# Designing a minibinder against an Actinomyces FHA domain-containing protein

Target, the Actinomyces FHA domain-containing protein: MTPAMLAQLHETQGDNGATVMRHTPNLPAMPTGFLIYAGSAPIEVVRDVVIGRDPDARALTGRPQATVLRVPSPAVEISRSHCAVMTTAPGIWSLMDLGSANGTILRHPDGTRDEVPPMLTMALSDGDRIDLGEGVTVEFRLR

Starting binder: MIIIDDSGYLAAFIIEAKKRGFRVYLSRNPVELDGKNYYEYLVIVYDKDTLEYYLFRFYIEIR

Backbone model:
Amino acid sequence: MTPAMLAQLHETQGDNGATVMRHTPNLPAMPTGFLIYAGSAPIEVVRDVVIGRDPDARALTGRPQATVLRVPSPAVEISRSHCAVMTTAPGIWSLMDLGSANGTILRHPDGTRDEVPPMLTMALSDGDRIDLGEGVTVEFRLR
Amino acid sequence: MIIIDDSGYLAAFIIEAKKRGFRVYLSRNPVELDGKNYYEYLVIVYDKDTLEYYLFRFYIEIR
């Protein structure tokens, strides 16, 4: 899908100066998101997850208390609360860097990668890999 | 302003955009418009190859 396809939907706007789209899903079901780390059992993401060497469940100011995913950092290059996977809406997850010392990399299934900016969150989709450094990678999967 | 019934359309849009190689950045903020409460989703779709971006605002009523 291109941005032009979204512009076409915008043209069906309502009468009050707002574009109104009625969502009629042709999808079978809302997807379920999972985190996979180090061969452990998949962790269903039903609330925010703070990932780090000593993560704080309250690191996300203004949001409900998160669950935590503790990862090893023998070189102490991974921050205590390094990044978070946020439950942005039903079926939508996003990744935020929490001001980590060495940054967070999002590796896409096509082999490309991006640094995660601290002020914007990046949408997660099936097969994305979250790289915290020191060989620590957390995979995000949709079912 | 694009008003949608639920997040399902936006979820499907994000999946498709990322399959096509776009980068998607988003935020959600509560807003009040005309006496109703909405979540405003600001969505940036970025093509890293062409350096073009598109900005969308989606609204889902909090009811």

All structures and outcomes here were computed rather than measured, so every statement about binding is a prediction.

## The binder's helix and the loop after it

K18H was computed to be about neutral, and the starting design remained the incumbent. The lysine had formed a salt bridge with target D128, hydrogen-bonded to the backbone of target A123 and packed along target A123, L124 and S125. Histidine kept only the packing on A123 and S125. The pose shifted and new contacts formed elsewhere, perhaps offsetting the loss.

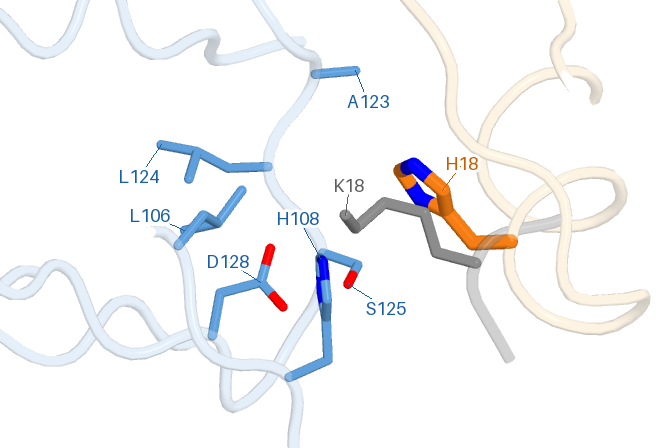
K18H near target A123, S125 and D128, with the old side chain gray, the new one orange and target residues blue. Dashes in these pictures mark polar contacts in a single prediction; a bond that most other predictions lack is treated as absent in the text.

F22V, in the loop after the helix, was computed to be strongly unfavorable. The phenylalanine had only grazed target M1, yet valine left no reliable pose. So slight a contact does not explain this; the ring may have supported the binder's own fold.

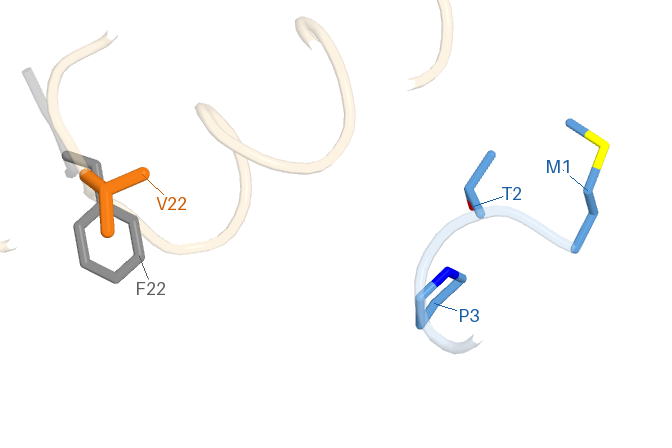
F22V beside target M1, T2 and P3.

The helix edits A11L and I14V were together computed to be strongly unfavorable. Both positions still touched target I92, and the leucine also reached target M30 and P31. However, binder I15 left target L142, and binder K18 lost its salt bridge. Redistributing bulk may have unseated the helix, though neither edit can be blamed alone.

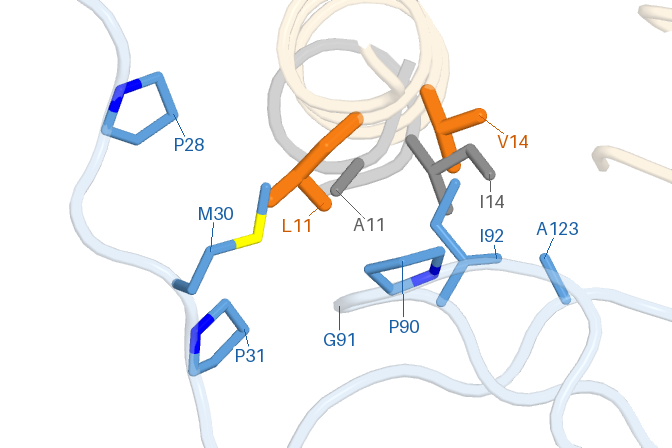
A11L and I14V near target M30, P31, G91 and I92.

## The second strand and its approach

A design combining F22K and L26Y was computed to be strongly unfavorable. No dependable pose emerged. Binder L26, in the second strand, had packed on target T88 and A123, where tyrosine might be too large. But replacing F22 alone had already been as damaging, so tyrosine's own effect stayed unknown.

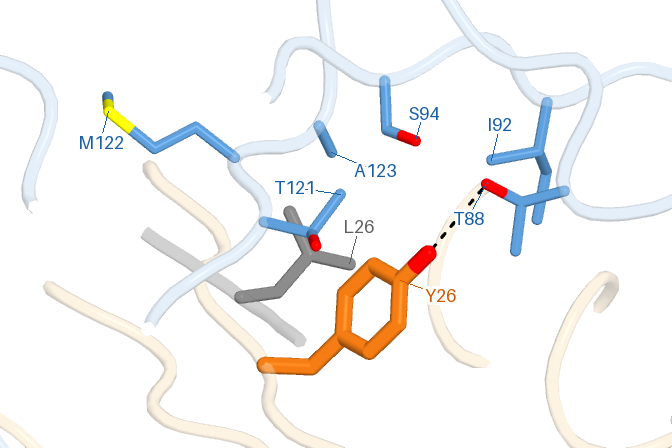
L26Y among target T88, I92, T121 and A123.

L26I was computed to be favorable and became the incumbent. Isoleucine kept the backbone hydrogen bonds to target T121 and the packing on target T88, while losing touch with target A123. The contacts offer no clear reason for the gain. Beta-branched residues suit strands, so isoleucine may have steadied this segment against the target's strand.

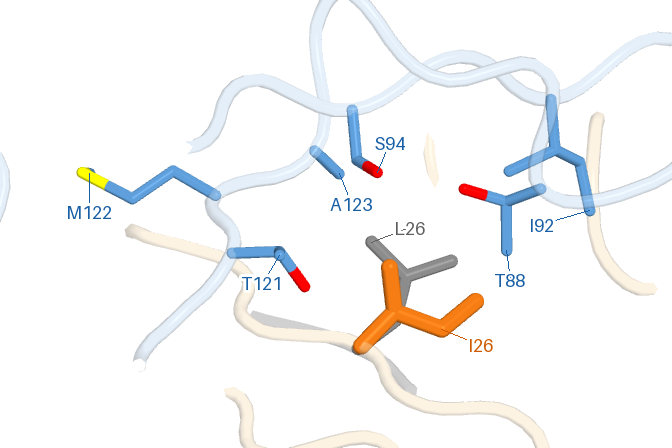
L26I among target T88, I92, T121 and A123.

## The binder's first strand and helix

I3F, in the first strand, was computed to be strongly unfavorable. Isoleucine had only brushed target A18 and M21, whereas the ring packed on target E11, V20 and R22. The pose moved, binder I2 formed new backbone pairings, and the helix lost its hydrogen bond to target P90 and its contact with target L142. Accommodating the ring apparently came at the helix's expense.

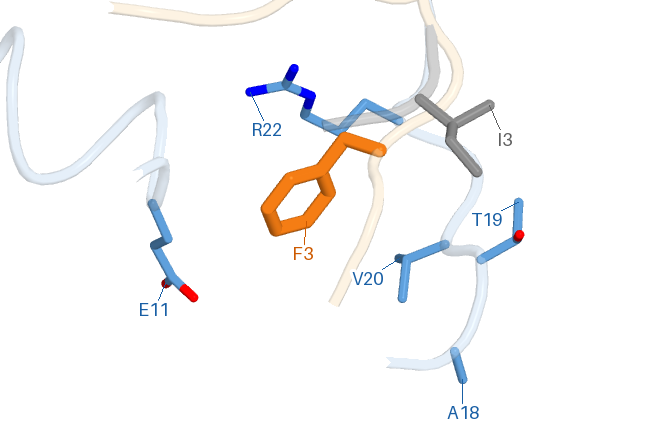
I3F near target E11, V20 and R22.

Together, I4K and A17I were computed to be strongly unfavorable. Neither original residue had held a steady contact. Lysine now skimmed target M21 and isoleucine packed on target L6, but the pose shifted and binder S7 again lost its hydrogen bond to target P90. Either edit could have been responsible.

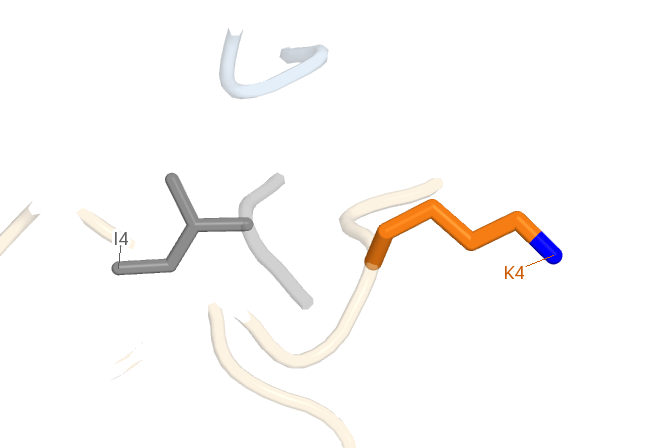
I4K, with the old binder laid onto the new pose and no target residue close enough to draw.

A17N was computed to be favorable and was carried forward alongside L26I. Where alanine had made no lasting contact, asparagine packed on target P3 and hydrogen-bonded to the backbone of target A4. Binder Y9 also engaged target L6, and binder I3 met target V20. A short amide suits exposed backbone, and here it probably helped secure the target's N-terminal segment.

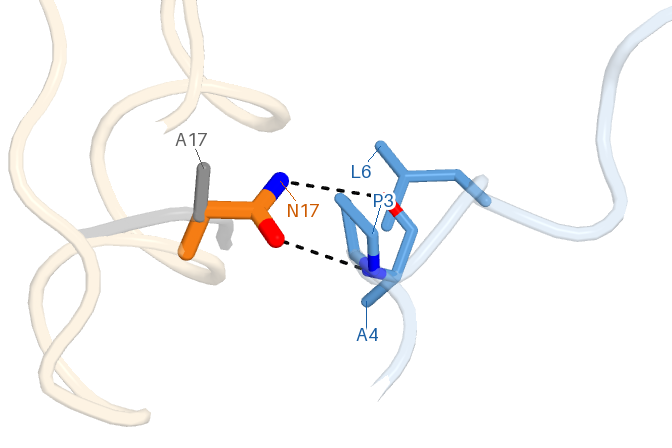
A17N beside target P3, A4 and L6.

D6F, in the loop leading into the helix, was computed to be strongly unfavorable. Aspartate had rested on target M30, and phenylalanine added target H23 and L27. Meanwhile binder Y9 let go of target L6, and binder N17 stopped packing on target P3. The extra hydrophobic contact seems to have cost part of the hold on the target's N-terminus.

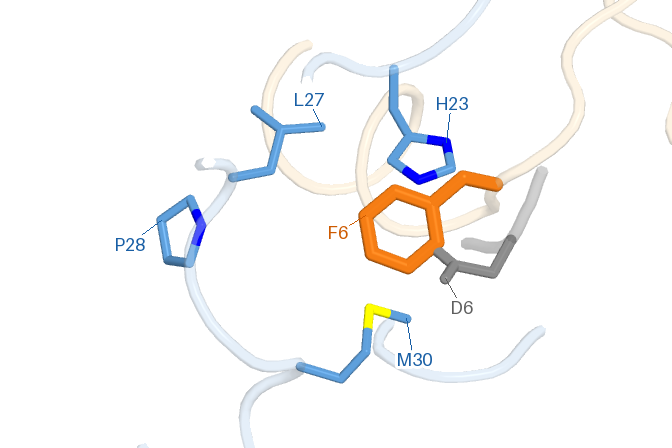
D6F near target H23, L27 and M30.

The pair I2T and K18R was computed to be strongly unfavorable. Position 2 exchanged hydrophobic packing on target M21 for contact with target R22. Arginine kept the salt bridge to target D128 and added a hydrogen bond to target H108, but no longer packed on target A123 or L124. The pose shifted and binder Y9 lost target L6. The two edits' shares could not be separated.

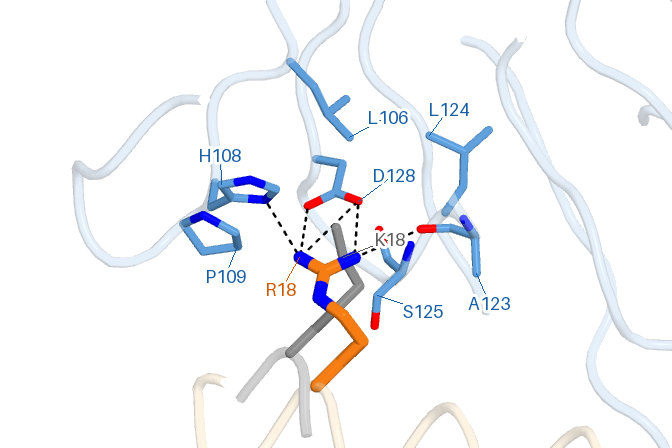
K18R near target H108, A123, S125 and D128.

## The helix and the neighboring sheet

F13M with Y41F was computed to be favorable, and both edits joined the incumbent. In the helix, phenylalanine had packed on target M5, whereas methionine lay only lightly against target A4, M5 and L6. In the third strand, the ring at position 41 lost its hydroxyl and kept target A89 but not T88. Elsewhere, binder I26 gained target I92 and binder I4 gained target M21. The interface may have settled more comfortably, but neither edit was tested alone.

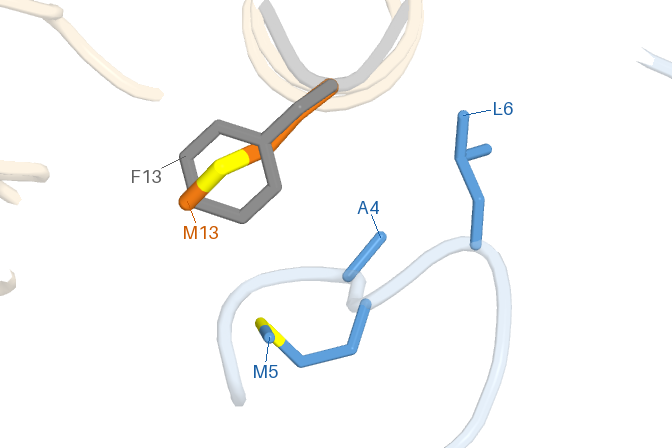
F13M beside target A4, M5 and L6.

L10W was computed to be strongly unfavorable. Leucine had packed from the helix onto target I92, and with tryptophan no credible pose was found. The large indole probably did not fit a site suited to a compact aliphatic group.

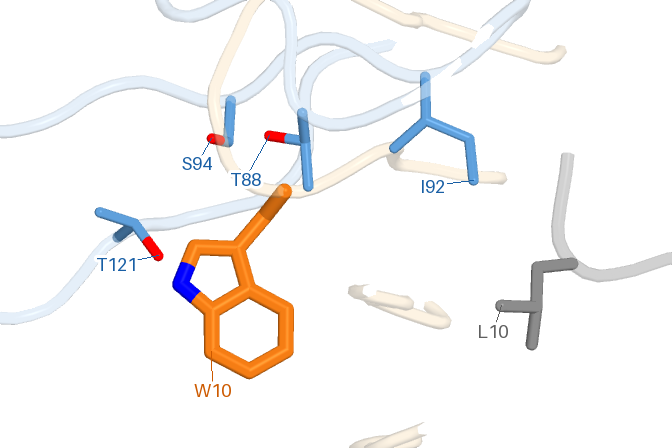
L10W near target T88, I92, S94 and T121, with the variant laid onto the earlier design's pose.

Combining L10M with S27R was computed to be strongly unfavorable. Again the complex could not be placed with confidence. Binder S27, in the second strand, had made no steady target contact. Methionine is close to leucine in size, so either target I92 needed leucine's particular shape or the added arginine was disruptive.

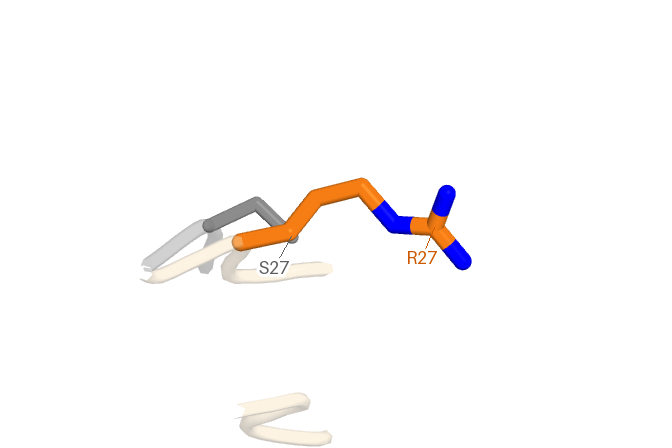
S27R, with the variant laid onto the earlier design's pose and no target residue close enough to draw.

The design carrying E16L and K18R was computed to be unfavorable. Glutamate had packed on target A4, while leucine found no steady partner, and binder Y54 lost target P3. Arginine again reached target H108 and kept the salt bridge, at the expense of packing on target A123 and L124. Both arginine designs fell behind, but each carried another edit, so the case against arginine remained circumstantial.

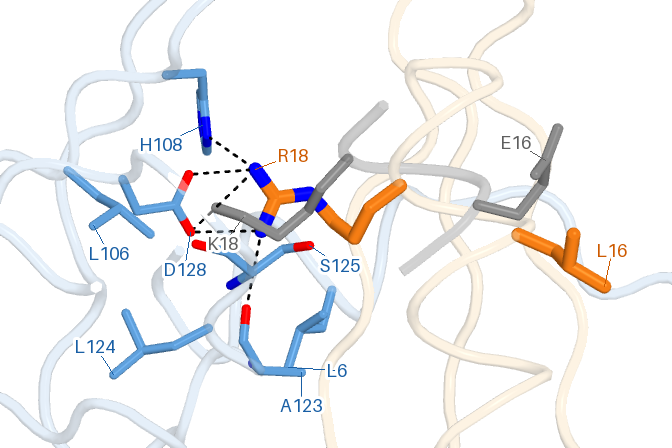
K18R and E16L near target L6, H108, A123 and D128.

## The outer loop and the second strand

D34M was computed to be unfavorable. This loop aspartate had lightly touched target N16, and methionine made no stable contact. Binder F22 lost target T2 and binder Y54 lost target P3. The local contacts say little about why, although an exposed hydrophobic residue may have suited the loop less well.

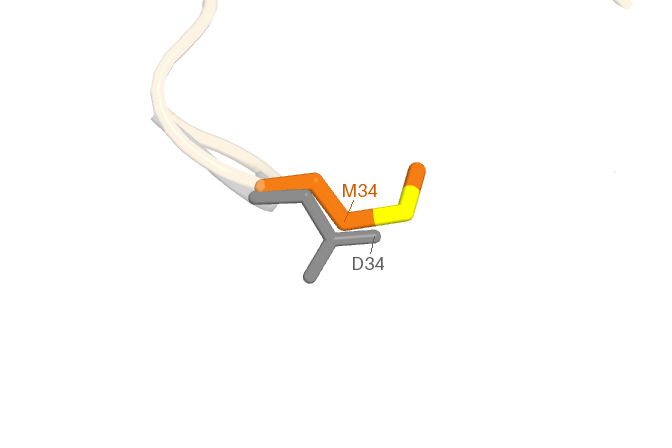
D34M, with the old binder laid onto the new pose and no target residue close enough to draw.

R23F was computed to be strongly unfavorable. From the second strand, arginine had formed a salt bridge with target D114 and hydrogen bonds with target H108 and T112. Phenylalanine can supply neither, which probably explains why no trustworthy pose remained.

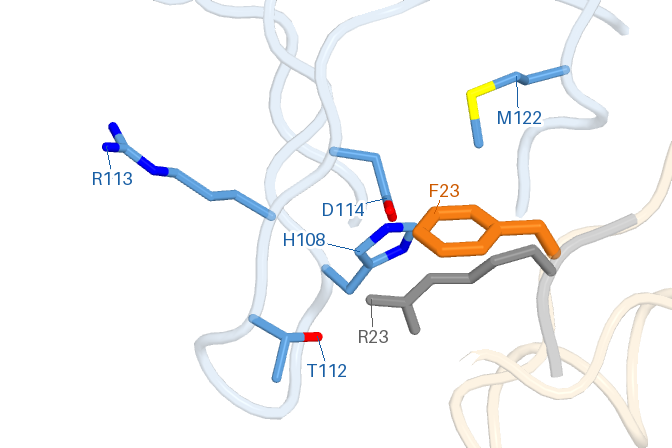
R23F near target H108, T112 and D114, with the variant laid onto the earlier design's pose.

## What this target wants from a binder

The best design carried L26I, A17N, F13M and Y41F. It was computed to be far more favorable than the start, with a confidently predicted interface.

Final binder: MIIIDDSGYLAAMIIENKKRGFRVYISRNPVELDGKNYYEFLVIVYDKDTLEYYLFRFYIEIR

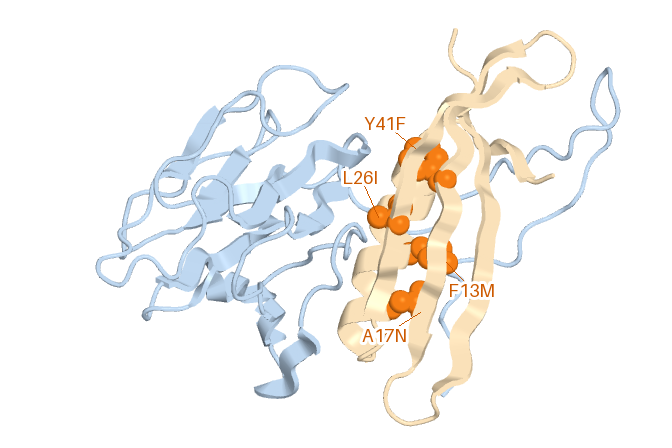
The final complex, with the target pale blue, the binder pale orange and side chains that differ from the start as orange spheres.

The predictions favor a binder that pairs backbone with backbone in two places: binder V24 and I26 with target A123 and T121, and binder M1 and I3 with target T19 and M21. Around target I92 they favor medium-sized aliphatic side chains, namely binder L10, I14 and I26, with the small A11 against target G91.

At the polar edge, they favor binder R23 facing target H108, T112 and D114. Binder K18 complements target D128, although histidine did about as well without that salt bridge. The target's N-terminal segment appears best served by asparagine at binder position 17 and phenylalanine at 22. Binder M13 and F41 were supported only as a pair.

The predictions argue against large aromatics at binder positions 3, 6, 10 and 23, against shrinking F22, and against methionine at 34. Added contacts at an edited residue repeatedly came with a worse predicted result when the pose moved or established contacts elsewhere gave way.